Q: What surface of the target, a bacterial dTDP-4-dehydrorhamnose 3,5-epimerase, does this 65-residue minibinder cover?

Target: MDFIQTGFDELTVIKNTFMRDSRGAFVKRFNDDDFIQNGIAFSMKEQYYSVSQKNVVRGMHFQRPPFEHSKLVYVINGSILDVVLDIRKGSKTYGKFFSIELNENENTSLYIPVGFAHGFKALEDNTLMLYNVSGVYNRECDQGIKWDSIGFNWNISNPVLSDRDRTFIPLSDFETPFHI

Starting binder: MALFERRKGEYRVRRLTEDPDTPVFEIEAGIFRVKGLGPIPEEVIEQFAAAARRDREQRERERRR

A: It covers an exposed strand edge and the neighboring sheet face. The binder's strand around Arg33 to Lys35 pairs with the target's Phe97 to Glu101 stretch, while its helix runs past target Ile4, Lys15 and Phe18. All structures and binding outcomes here are computed, not measured.

Q: True or false: with L37M/F48L, the binder is predicted to bind less well than the starting design.

A: False; it does about as well, and the start remains the current lead. In the binder's loop, Met37 keeps leucine's packing against target Lys96 and Phe97 and its backbone hydrogen bond to Phe97. On the helix, Leu48 still touches target Ile4 but no longer reaches Val13. New contacts from binder Val44 and Gln47 to target Gln5 may compensate.

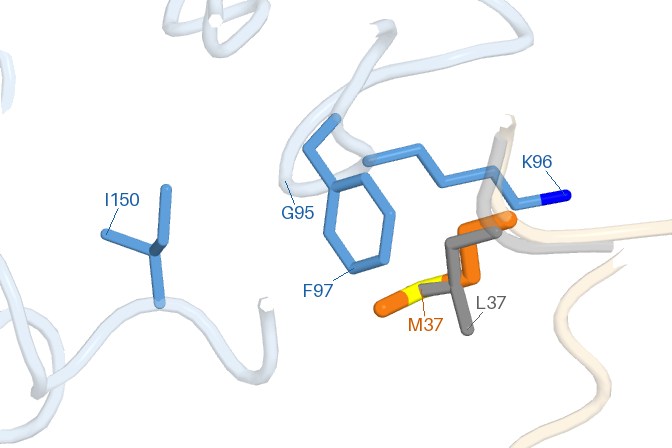
L37M beside target Lys96 and Phe97, with the old side chain gray, the new one orange and target residues blue. These views use one predicted model apiece and draw its polar contacts as dashes; the text follows the consensus of the predictions, so the two can differ.

Q: What is the predicted binding consequence of T22N?

A: None. Neither threonine nor asparagine at this binder loop position makes steady contact with the target, and the substitution is not kept.

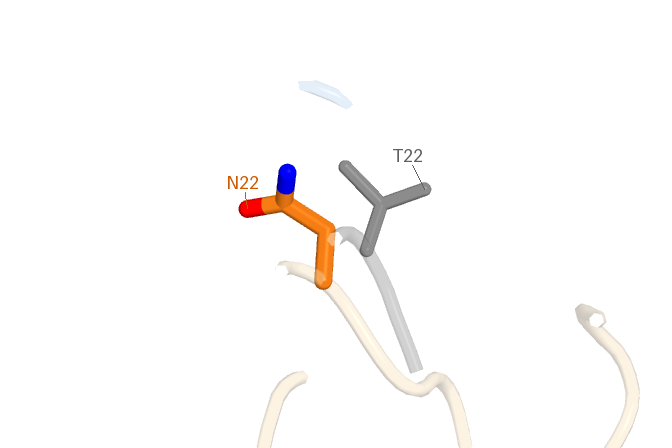
T22N, with no target residue near enough to draw.

Q: Real talk, is K35M bad news for binding?

A: No, the prediction is neutral, so the lead stands. Met35 preserves the binder strand's backbone hydrogen bond to target Ser99 and adds packing against Ser99 and Phe152, while binder Arg33 stops packing on target Glu101. The extra hydrophobic contact brings no net benefit.

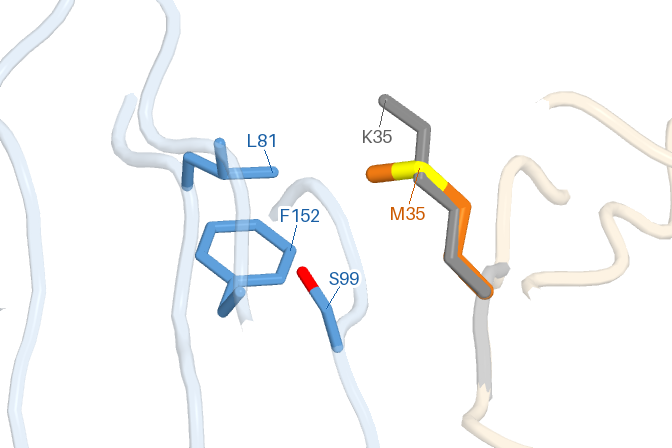
K35M near target Leu81, Ser99 and Phe152.

Q: True or false: R33L weakens predicted binding relative to the current lead.

A: True, and it is dropped. The backbone hydrogen bond to target Glu101 survives, but leucine loses the side-chain packing that binder Arg33 provides there. A long, positive side chain probably suits this acidic neighbor better than a branched hydrocarbon does.

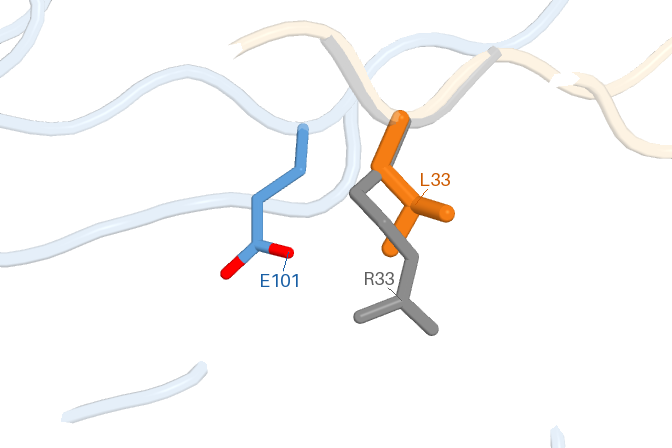
R33L opposite target Glu101.

Q: What verdict describes the modelled effect of R54M/D55N?

A: Decline. These binder helix positions both lose salt bridges. Met54 only grazes target Asp2, the partner of Arg54, and Asn55 offers target Lys15 a neutral hydrogen bond in place of aspartate's charge pairing. Binder Gln58 also stops packing on target Phe18. Either substitution could be responsible, and neither is kept.

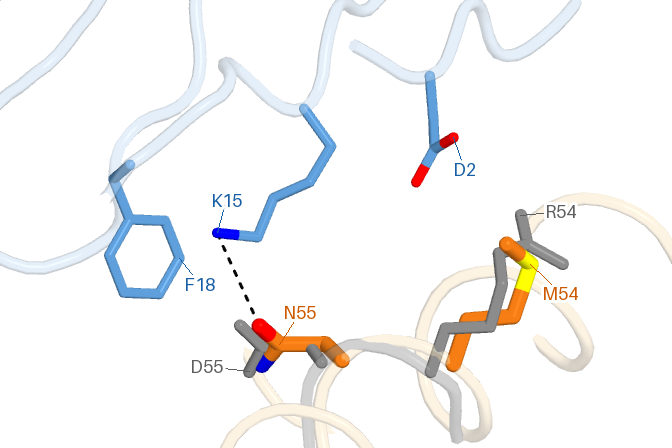
R54M/D55N with target Asp2, Lys15 and Phe18.

Q: Is D55S bad news for binding?

A: Yes, predicted binding suffers, and the lead is unchanged. Short, uncharged serine hardly reaches target Lys15. Binder Gln58 also loses its hold on target Phe18, and binder Arg33 its packing on Glu101. The Asp55 salt bridge seems to help seat this part of the helix, which fits the asparagine variant too.

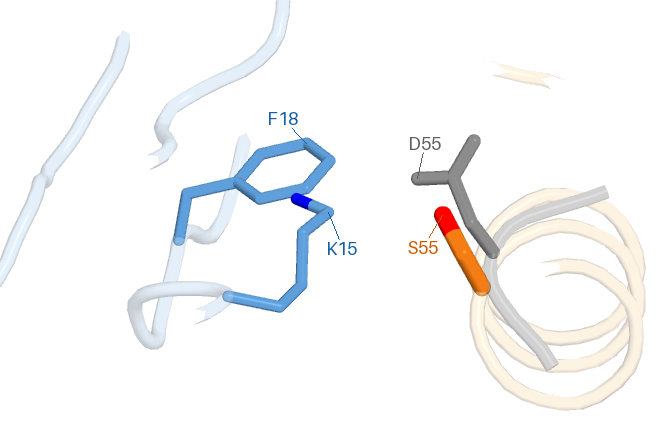
D55S near target Lys15 and Phe18.

Q: True or false: F32Q/L37V is expected to bind less well than the current lead.

A: True, by a wide margin, so it is discarded. The variant has no reliable docked arrangement from which to read new contacts. In the lead, binder Phe32 extends from the strand onto target Ile4 and Val13, and Leu37 lies against Lys96 and Phe97. Polar glutamine would plausibly suit that hydrophobic patch poorly, but its effect cannot be separated from valine's.

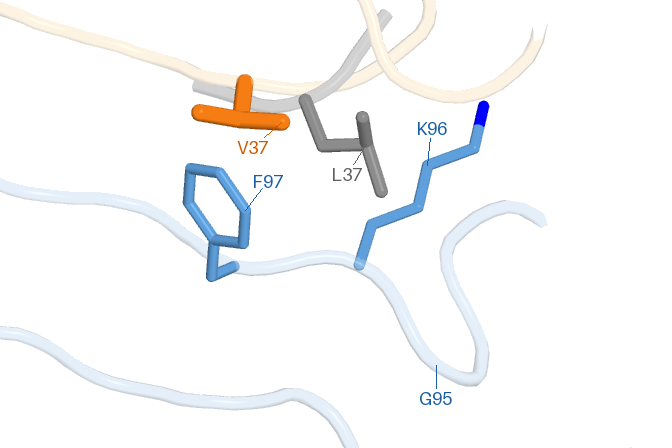
L37V, with the variant laid onto the earlier design's pose, near target Lys96 and Phe97.

Q: What does I31Y do to predicted binding?

A: Decline, and a steep one; it is not kept. Ile31, in the loop just before the binder's pairing strand, rests against target Lys15 and Glu106. With tyrosine, the binder's placement becomes uncertain. The larger, rigid ring may not fit where the compact isoleucine does.

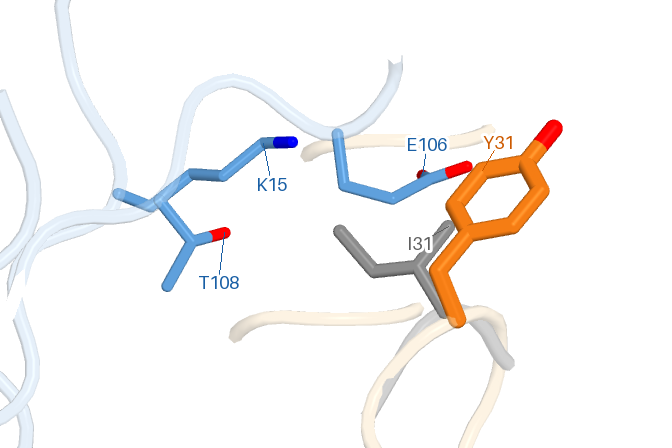
I31Y among target Lys15, Glu106 and Thr108.

Q: Real talk, does R33E hurt?

A: Yes, predicted binding suffers badly, no dependable pose emerges, and the lead stays. Glutamate puts a negative charge where binder Arg33 lies against target Glu101. Repulsion would explain the order at this position: positive arginine does best, neutral leucine worse and negative glutamate much worse.

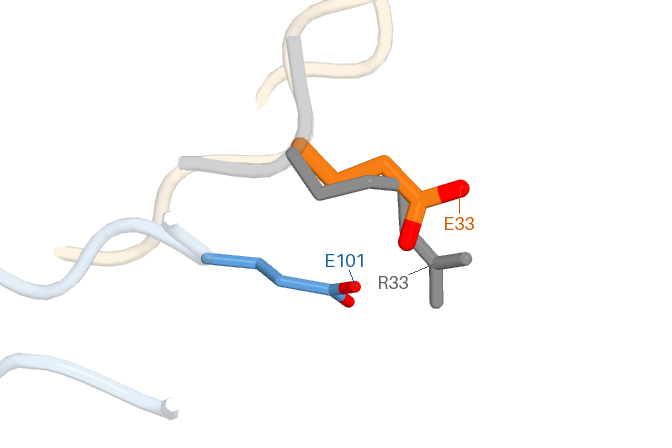
R33E opposite target Glu101.

Q: True or false: I31L/F48Y lowers predicted binding compared with the current lead.

A: True, sharply, and it is set aside without a trustworthy pose. Leucine moves the branch point of binder residue 31 beside target Lys15 and Glu106. Tyrosine adds a hydroxyl where binder Phe48 meets the hydrophobic Ile4 and Val13 of the target. Either small change could upset a close fit.

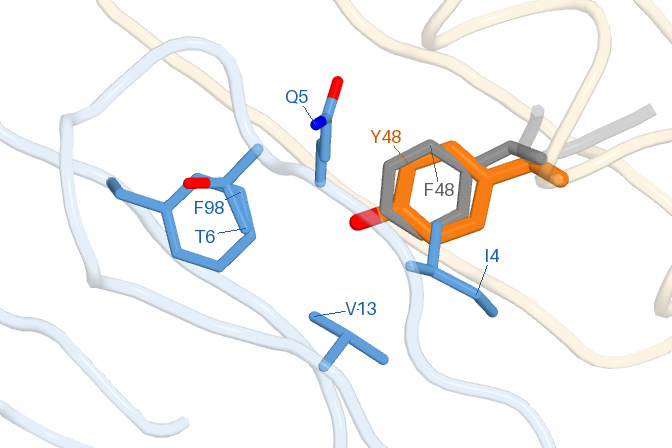
F48Y near target Ile4, Val13 and Phe98.

Q: Give a verdict on the predicted consequence of T22N/L37G.

A: Improvement. This variant becomes the current lead, carrying both substitutions forward. Binder Asn22 just brushes target Gly151. Gly37 gives up leucine's packing on target Lys96 and Phe97 but retains the backbone hydrogen bond to Phe97. The contacts do not explain the gain, though glycine might let the loop settle more easily. T22N is neutral alone, but L37G has no separate test, so the result belongs to the pair.

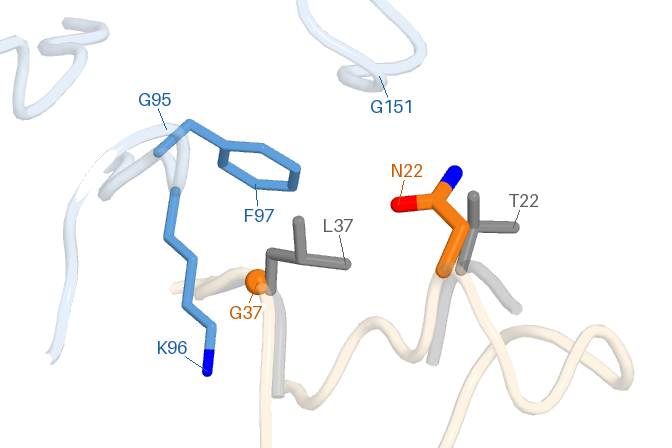
T22N/L37G with target Lys96, Phe97 and Gly151.

Q: Is E43D bad news?

A: No, it is neutral news in the model, and the lead keeps Glu43. This binder helix position has no lasting target contact with either residue, and the shorter side chain preserves the charge.

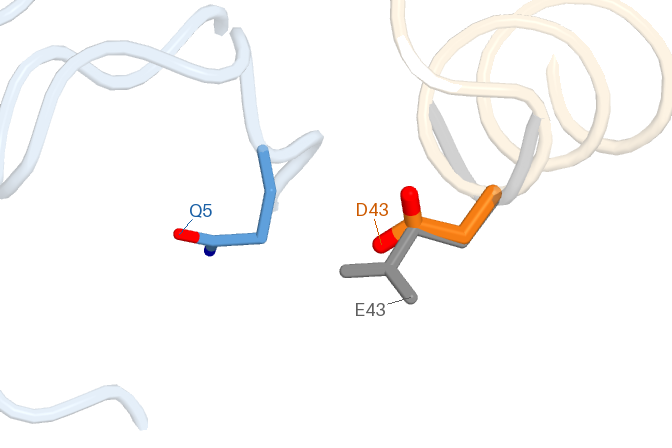
E43D near target Gln5.

Q: True or false: with V44S, the binder is predicted to bind less well than the current lead.

A: False; it is predicted to bind better, and Ser44 joins the lead. Val44, on the binder helix, packs against target Gln5 and Thr6. Serine keeps the Thr6 contact and hydrogen-bonds to the backbone of Gln5 and Gly7, so a small hydroxyl group appears to suit this exposed backbone. Binder Pro41 now touches target Gly7 and binder Phe32 reaches Thr108, although a salt bridge from binder Arg59 to target Glu106 goes.

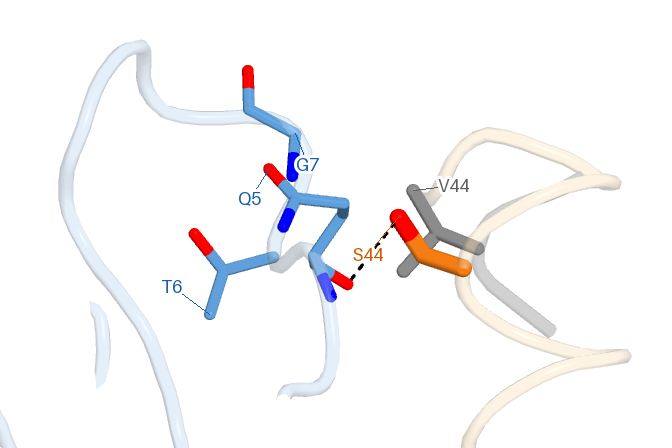
V44S beside target Gln5, Thr6 and Gly7.

Q: What is the computed effect of Q47D/F48L?

A: Decline, a large one, leaving no credible pose and the lead unchanged. Binder Gln47 packs on target Gln5 and hydrogen-bonds to its backbone. Aspartate is shorter and lacks glutamine's side-chain hydrogen-bond donor, while Leu48 offers less surface to target Ile4 and Val13. F48L is tolerated alongside L37M, which casts suspicion on Q47D, but the background differs and neither is isolated.

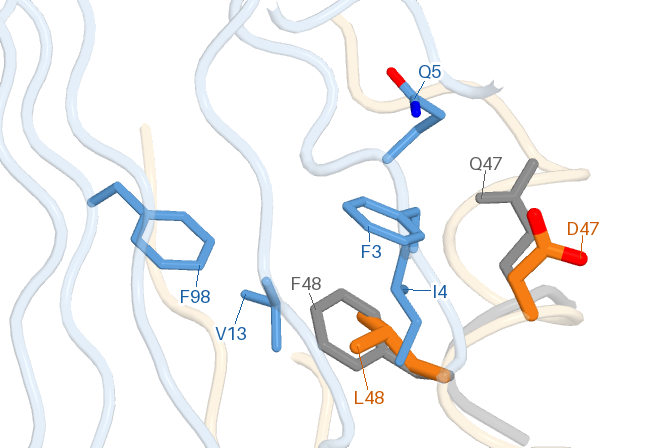
Q47D/F48L near target Ile4, Gln5 and Val13.

Q: Real talk, is Q58I a problem for binding?

A: Yes, predicted binding drops, so Gln58 stays. From the binder helix, glutamine both lies against target Phe18 and hydrogen-bonds to its backbone. Isoleucine cannot make that bond and scarcely meets Phe18. An aromatic neighbor does not necessarily call for a hydrophobic partner.

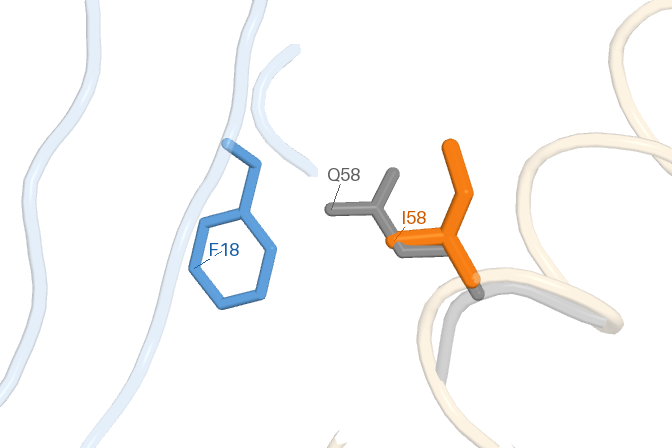
Q58I beside target Phe18.

Q: True or false: R59H leaves predicted binding weaker than the current lead's.

A: True, and it is not adopted. Binder Arg59 sits near the like charges of target Lys15 and Arg20, but in this lead it also packs on Phe18 and hydrogen-bonds to the backbone of Asn105. Histidine only skims Phe18 and Arg20, and binder Phe32 and Gln58 lose some packing. Arginine's reach apparently outweighs any repulsion.

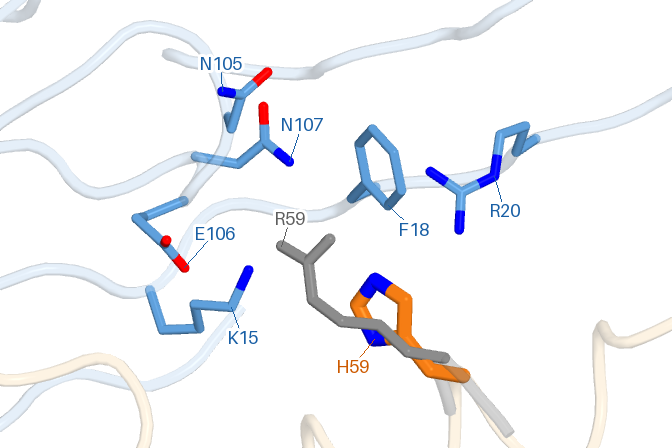
R59H near target Lys15, Phe18, Arg20 and Asn105.

Q: What verdict sums up the prediction for I31V/A51G?

A: Decline. It is severe, with no convincing placement, and the lead stands. Valine shortens binder residue 31 against target Lys15 and Glu106. Glycine removes the methyl group that binder Ala51 sets against target Asp2 and Ile4, and may loosen the helix. Every variant altering Ile31 fares badly, though this one cannot apportion the blame.

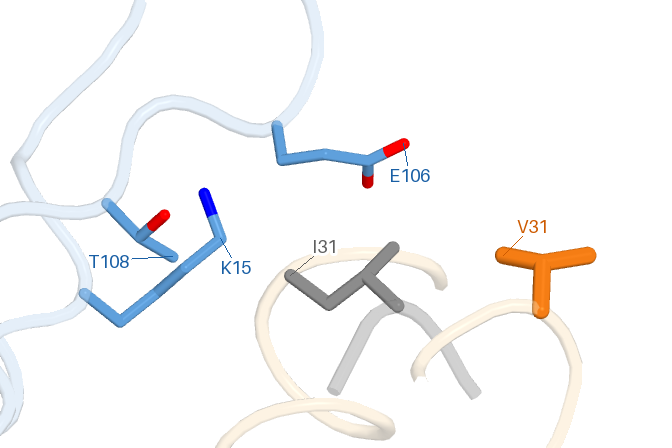
I31V, with the variant laid onto the earlier design's pose, near target Lys15, Glu106 and Thr108.

Q: Is G36A bad news for binding?

A: No, good news: predicted binding rises, and Ala36 is carried forward. On the binder strand, glycine only lightly touches target Phe97 and Phe98, and alanine adds an equally faint contact with Phe8. So little change hardly explains the gain. The methyl group may fill a small gap among the rings or stiffen the strand.

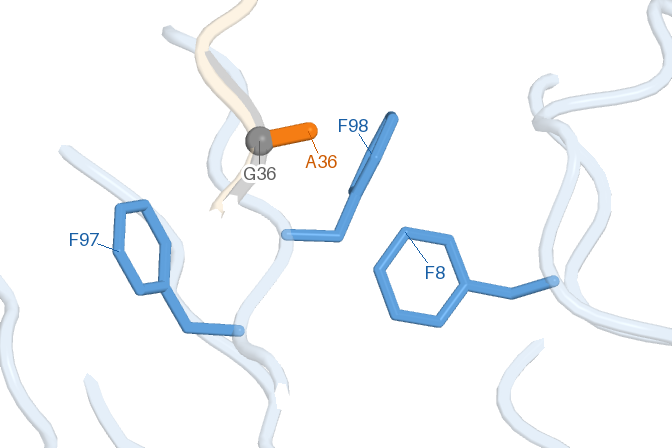
G36A among target Phe8, Phe97 and Phe98.

Q: Which design is best overall?

A: The one combining T22N, G36A, L37G and V44S. It is predicted to bind far better than the start, with a confidently modelled interface.

Final binder: MALFERRKGEYRVRRLTEDPDNPVFEIEAGIFRVKAGGPIPEESIEQFAAAARRDREQRERERRR

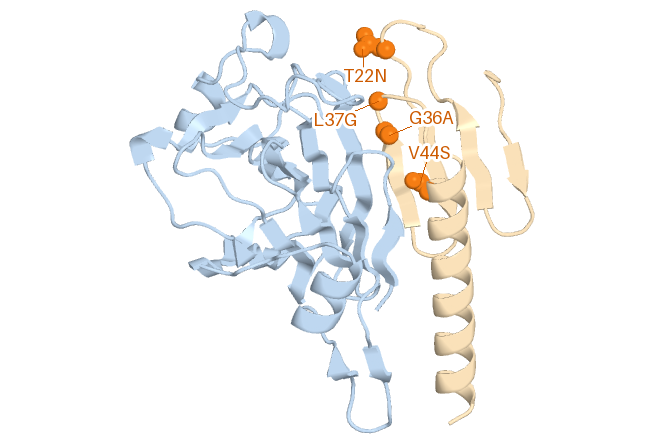
The final complex, with the target pale blue, the binder pale orange and side chains that differ from the start as orange spheres.

Q: What does this target want from a binder?

A: The predictions favor backbone pairing from binder positions 33, 35 and 37 to target Glu101, Ser99 and Phe97. Positive Arg33 suits Glu101, Ala36 is preferred to glycine, and position 37 can do without a side chain, at least alongside Asn22. The favored designs keep Ile31 against target Lys15 and Glu106, Val34 on Phe98 and Ile100, and Phe32 and Phe48 over Ile4 and Val13, though of these only Ile31 is varied alone.

Along the binder helix, the predictions favor polar groups that reach target backbone: Ser44 at Gln5 and Gly7, Gln58 at Phe18, Arg59 at Asn105 and probably Gln47 at Gln5. They also favor Asp55 pairing with target Lys15 and, less certainly, Arg54 with Asp2. They argue against an acid at binder position 33, a bulky ring at 31, loss of the charge at 55, and trading the long polar side chains at 58 and 59 for ones that cannot make the same hydrogen bonds.